# Substitutions in a nanobody against an Actinomycetota PIN domain protein

The target is a PIN domain-containing protein from Actinomycetota.

Target sequence: MSLLLDTHVILWWLTDDPALGADLRDRLDHDPDVYVSSASIWEIAMKQASGKLAGPADLPERVVGSGFLPLPIDARHTIEAARLPSIHRDPFDRILVAQARCEELTLVTRDPYCLRYDVAVLEL

Starting nanobody, numbered sequentially along the chain: QVQLVESGGALVQPGGSLRLSCAASGFTSGLSYMRWYRQAPGKEREWVAGIRGEKGIISYEDSVKGRFTISRDDARNTVYLQMNSLKPEDTAVYYCAKLEILPGFGYTWYWGQGTQVTVSS

All structures and binding effects described here come from computational prediction, not from laboratory measurement.

(1) Tyr33→Trp + Arg52→Tyr + Phe105→Leu is predicted to make the nanobody bind far more loosely. In the starting design, Tyr33 in CDR1 and Arg52 in CDR2 hydrogen-bond to the target backbone at Gly67 and Leu28, respectively, while Phe105 in CDR3 rests in a largely nonpolar patch that includes target Val36, Ile41, Val64 and Pro70. The variant has no reliable modelled pose, and the loss cannot be assigned to any one substitution. The starting design remains the parent sequence, meaning the best so far.

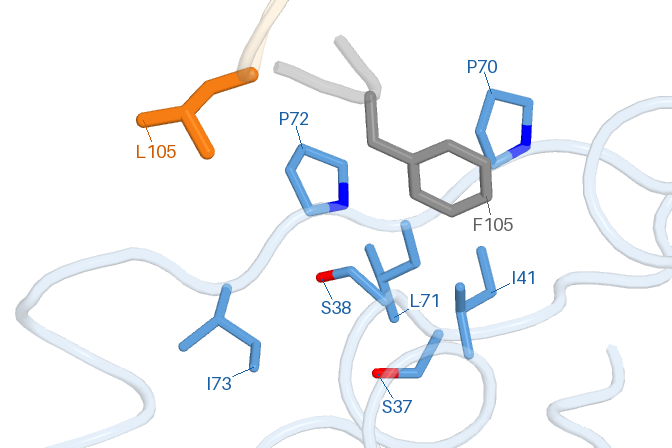
Phe105→Leu overlaid on the parent's pose, with the old side chain gray, the new one orange and target residues including Ile41 and Pro70 blue. Throughout, dashed lines are the polar contacts of just the one model drawn; the discussion ignores those that don't recur across predictions.

(2) With Arg35→Phe + Leu99→Ile + Phe105→Leu, predicted binding worsens greatly. Binder Arg35 in CDR1 lies against target Pro32 and hydrogen-bonds to its backbone, and binder Leu99 in CDR3 contacts target Pro70. A phenylalanine side chain cannot supply that bond, and leucine may fill the Phe105 site poorly, but the variant cannot be placed confidently enough to check either idea.

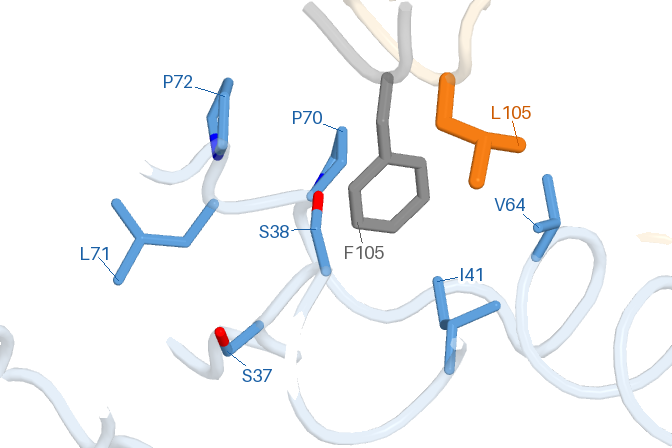
Phe105→Leu with target residues including Ser38, Ile41, Val64 and Pro70.

(3) As a result of Arg35→Lys, computed affinity decreases sharply. No dependable pose emerges, even though the positive charge is preserved. Charge alone therefore seems insufficient here, and the bond to the backbone of target Pro32 may need arginine's longer reach or its flat guanidinium group.

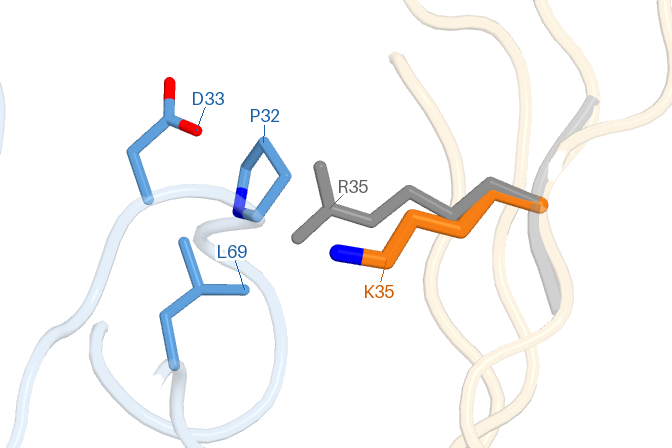
Arg35→Lys overlaid on the parent's pose, beside target Pro32, Asp33 and Leu69.

(4) For Arg52→His + Phe105→Tyr, predicted affinity shows a steep decline from the parent sequence. Histidine may be too short to reach the backbone of target Leu28 as arginine does, and tyrosine would bring a hydroxyl into the mostly nonpolar site around binder Phe105. The variant's placement is uncertain, and either substitution or both could be responsible.

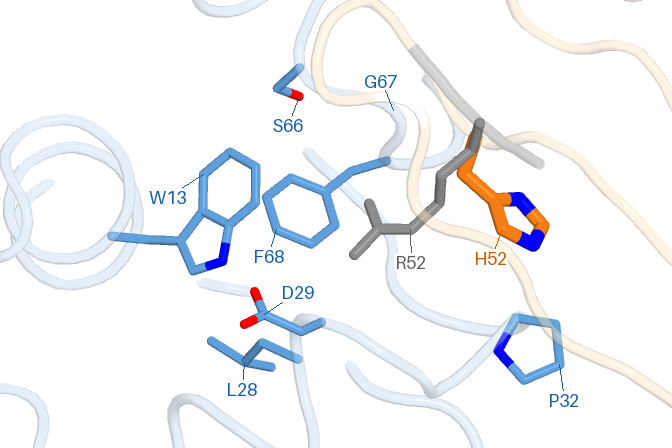
Arg52→His with target residues including Leu28, Asp29, Gly67 and Phe68.

(5) Arg52→Lys is roughly binding-neutral in the prediction. Like arginine, the lysine hydrogen-bonds to the backbone of target Leu28 and lies along target Gly67 and Phe68. Position 52 thus appears to accept either long, positively charged side chain, unlike position 35. Without a clear gain, the parent sequence is unchanged.

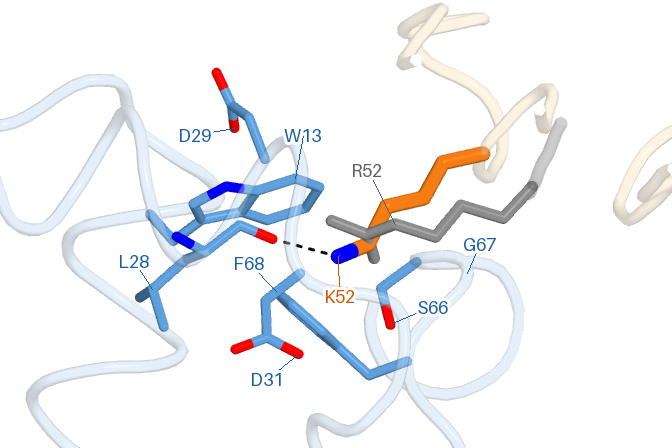
Arg52→Lys among target residues including Leu28, Gly67 and Phe68.

(6) Tyr33→Pro + Phe105→Leu + Gly106→Pro, when placed in the parent sequence, shifts modelled binding unfavorably. It removes the aromatic rings that contact target Gly67 to Leu69 and the patch around target Ile41. Binder Gly106 only grazes target Pro70 and Pro72, but proline there or at position 33 could distort a loop by restricting its backbone. No trustworthy pose is available to separate these possibilities.

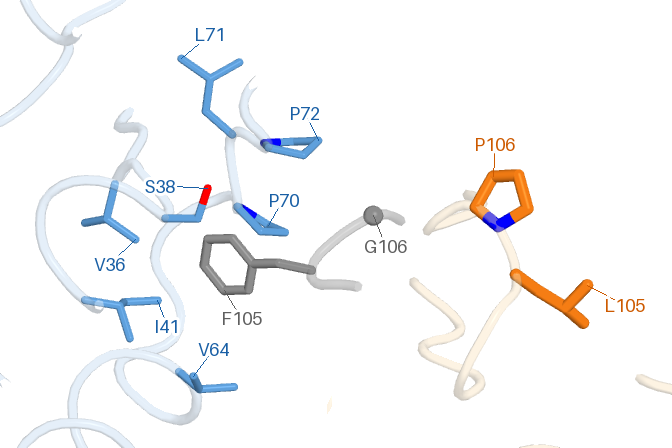
Phe105→Leu + Gly106→Pro overlaid on the parent's pose, near target Ile41, Val64, Pro70 and Pro72.

(7) With Arg35→Gln, the nanobody is expected to bind more loosely. Glutamine can donate hydrogen bonds, but it is shorter than arginine and uncharged, and the variant finds no well-defined pose. Together with the lysine result, this suggests that the contact with target Pro32 calls for arginine specifically.

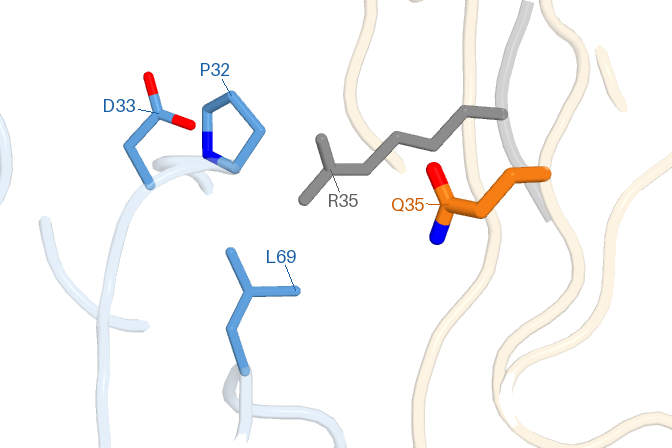
Arg35→Gln beside target Pro32, Asp33 and Leu69.

(8) The consequence of Arg52→Trp is much worse predicted binding. Arginine and lysine can both extend along target Gly67 and Phe68 to reach the backbone of Leu28. A rigid, bulky, uncharged indole probably cannot do the same, although the modelled complex is too uncertain to show it.

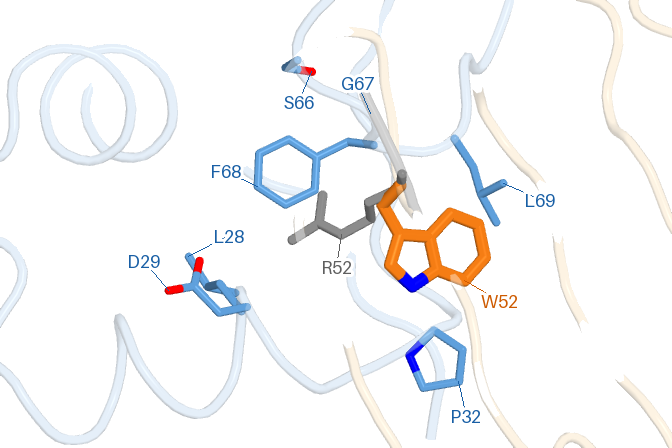
Arg52→Trp overlaid on the parent's pose, near target Leu28, Gly67 and Phe68.

(9) As a result of Gly106→Ser, predicted affinity increases. Glycine brushes target Pro70 and Pro72, and serine only brushes Pro72, so the contacts do not explain the gain. One possibility is that the less flexible serine steadies CDR3 next to binder Phe105. This variant becomes the parent sequence.

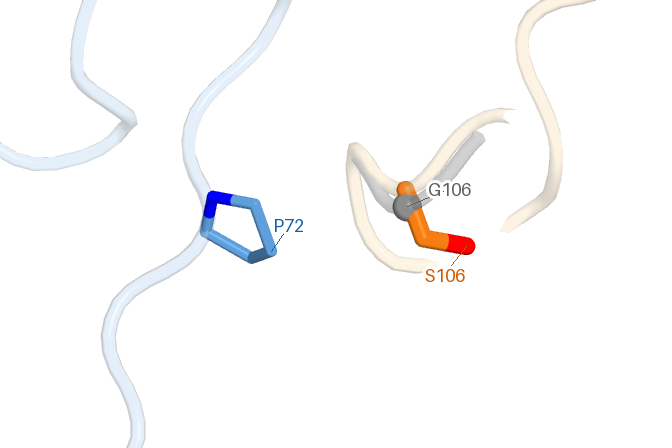
Gly106→Ser beside target Pro72.

(10) For Arg52→Lys + Glu54→Asp + Ile58→Lys, all in CDR2, computed affinity improves over the parent sequence. In this parent, Arg52 hydrogen-bonds to the backbone of target Leu28 and Asp29, whereas Lys52 bonds only to Leu28. Asp54 preserves a backbone-to-backbone hydrogen bond with target Gly65 and now also sits against that residue. Position 58 has only marginal contact before and after. Elsewhere, binder Lys55 gains contact with target Trp13, and binder Tyr33 loses its bond to target Gly67. Since Arg52→Lys alone is about neutral in variant 5, the gain may come from the other substitutions or from the combination. All three are carried forward.

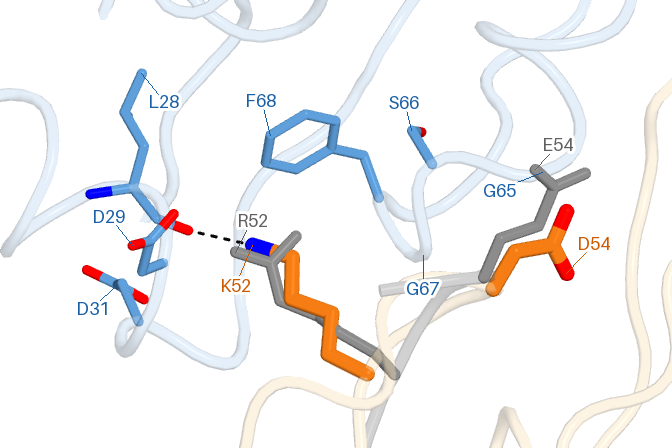
Arg52→Lys + Glu54→Asp with target residues including Leu28, Asp29, Gly65 and Phe68.

(11) Glu100→Arg + Trp109→Phe is a large gain for predicted binding. Neither CDR3 position explains it directly: residue 100 has no stable target contact in either form, and residue 109 only skims target Leu69. The differences lie elsewhere. Binder Tyr33 moves its hydrogen bond from the backbone of target Val64 to that of Gly65, and framework Trp47 gains contact with target His30. Binder Lys52 meets target Trp13 while giving up its bond to Leu28. A change in loop shape or charge may let the nanobody settle differently, though the two substitutions are not tested separately. Both enter the parent sequence.

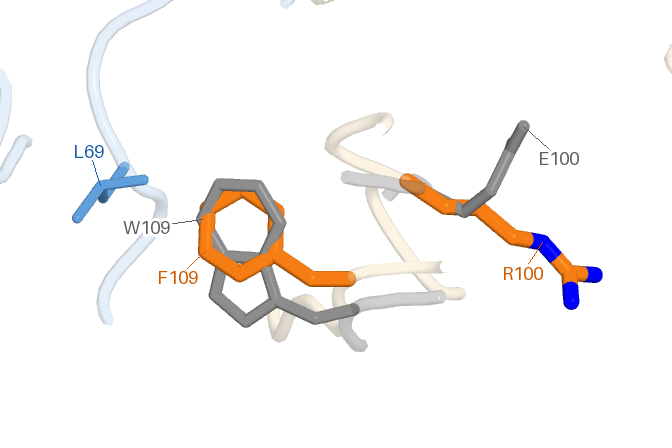
Glu100→Arg + Trp109→Phe with target Leu69.

(12) Lys52→Arg + Asp54→Glu, when placed in the parent sequence, shifts predicted binding strongly for the worse. Arg52 restores hydrogen bonds to the backbone of target Leu28 and Asp29 but lacks lysine's contact with Trp13, and Glu54 has no lasting hold on target Gly65. Binder Lys55 also loses its packing and hydrogen bond with target Trp13, and binder Trp47 no longer rests on target His30. The Lys52 and Asp54 pair therefore seems to support the fit of neighboring residues, which may matter more than the bonds arginine regains.

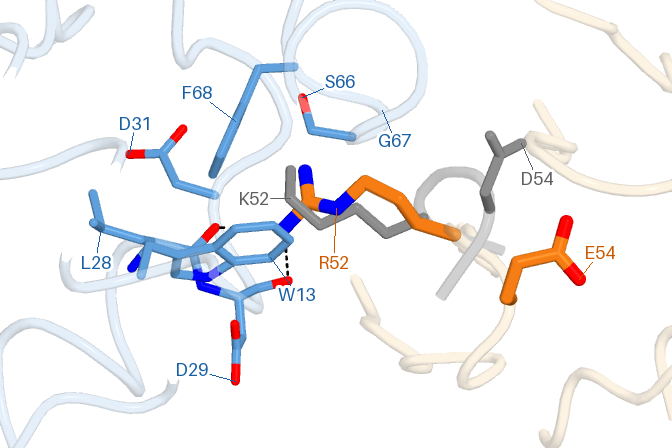
Lys52→Arg + Asp54→Glu with target residues including Trp13, Leu28 and Asp29.

(13) With Lys52→Ile + Asp54→Asn + Ser59→Lys, the nanobody is predicted to bind much more loosely. In the parent, Lys52 contacts target Trp13, Asp29, Gly67 and Phe68, Asp54 meets target Gly65, and Ser59 sits against target His30. Short, branched isoleucine may not span the first site, and lysine may crowd His30. Both remain conjectures, since the variant has no convincing pose.

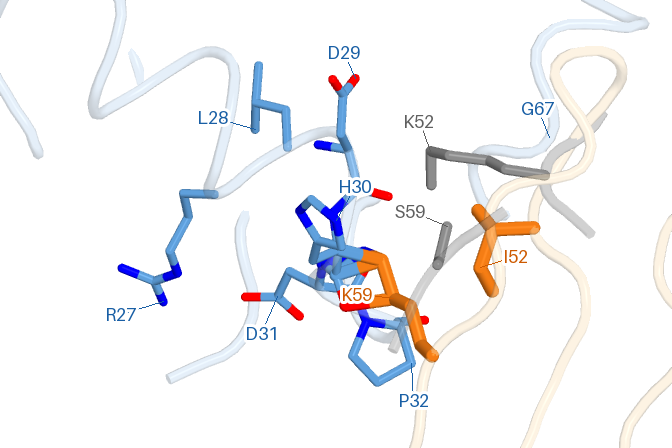
Lys52→Ile + Ser59→Lys with target residues including Asp29, His30 and Gly67.

(14) Under Arg35→Glu + Leu99→His + Ser106→Arg, modelled binding worsens severely. The parent's residues contact target Pro32, Leu69 and Pro72, respectively, but the variant docks differently. Glu35 is at the edge of contact with target Arg62, His99 lies against target Leu14, Thr15 and Arg62, and Arg106 meets target Ala54. Reversing the charge at position 35 plausibly contributes, given the earlier losses there, but its effect is not isolated.

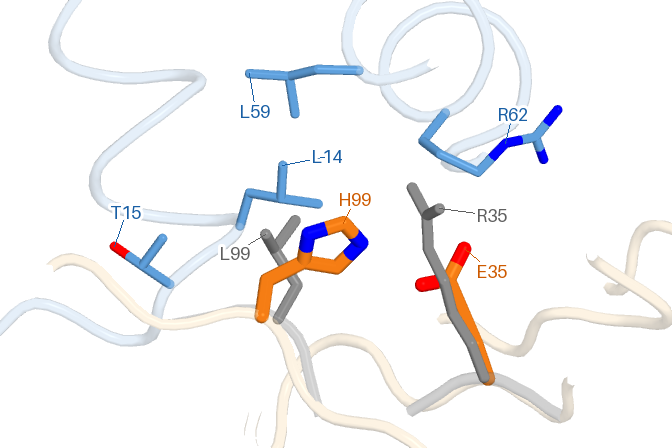
Arg35→Glu + Leu99→His with the parent overlaid on the variant's pose, beside target Leu14, Thr15, Leu59 and Arg62.

(15) As a result of Arg35→Tyr + Asp54→Arg + Tyr107→Glu, expected affinity decreases greatly. In the parent, Tyr107 hydrogen-bonds to target Tyr35 and lies against it, Leu69 and Pro70, a largely nonpolar surface that probably suits glutamate poorly. The binder residues facing target Pro32 and Gly65 change at the same time, and with no reliable pose the cause stays unresolved.

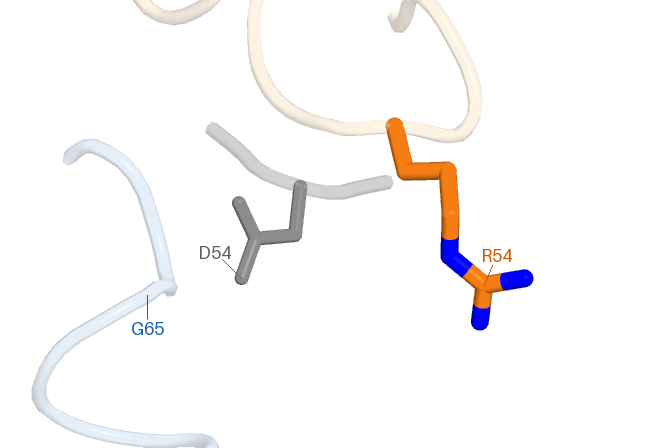
Asp54→Arg overlaid on the parent's pose, beside target Gly65.

The best design overall is variant 11, which carries Arg52→Lys + Glu54→Asp + Ile58→Lys + Glu100→Arg + Gly106→Ser + Trp109→Phe. It is predicted to bind far better than the starting nanobody, and its interface is modelled with confidence.

Final sequence: QVQLVESGGALVQPGGSLRLSCAASGFTSGLSYMRWYRQAPGKEREWVAGIKGDKGIKSYEDSVKGRFTISRDDARNTVYLQMNSLKPEDTAVYYCAKLRILPGFSYTFYWGQGTQVTVSS

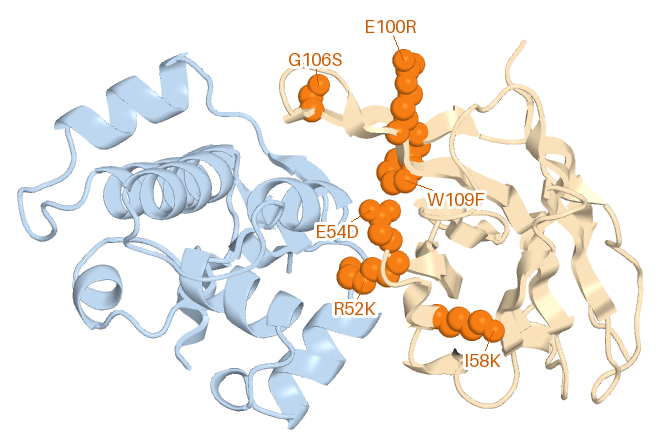
The whole final complex, with the target pale blue, the binder pale orange and the side chains that differ from the start as orange spheres.

The predictions favor a binder that covers the target's nonpolar surface with CDR3 and hydrogen-bonds to its exposed backbone with CDR1 and CDR2. In CDR3, aromatic Phe105 occupies the patch around target Val36, Ile41 and Val64, and Tyr107 pairs with target Tyr35. Aliphatic Leu99 and Ile101 cover target Leu69 and Pro70, and small Ser106 sits against target Pro72. In CDR1, the predictions favor arginine at position 35, facing target Pro32, while Tyr33 bonds to the backbone of target Gly65. Binder positions 33, 99, 105 and 107 are only changed in combinations, so their individual requirements are less certain.

In CDR2, the predictions favor long, flexible Lys52 together with short Asp54. In the final model, binder Lys55 and framework Lys65 form salt bridges with target Asp16 and Asp26, respectively, and binder Trp47, Ser59 and Tyr60 gather around target His30. The CDR3 pair Arg100 and Phe109 is also favored despite making little direct contact.

The predictions argue against replacing Arg35, even with lysine, against tryptophan at position 52, and against restoring Arg52 and Glu54 together. More tentatively, they disfavor combinations that replace the aromatic residues at positions 33, 105 or 107.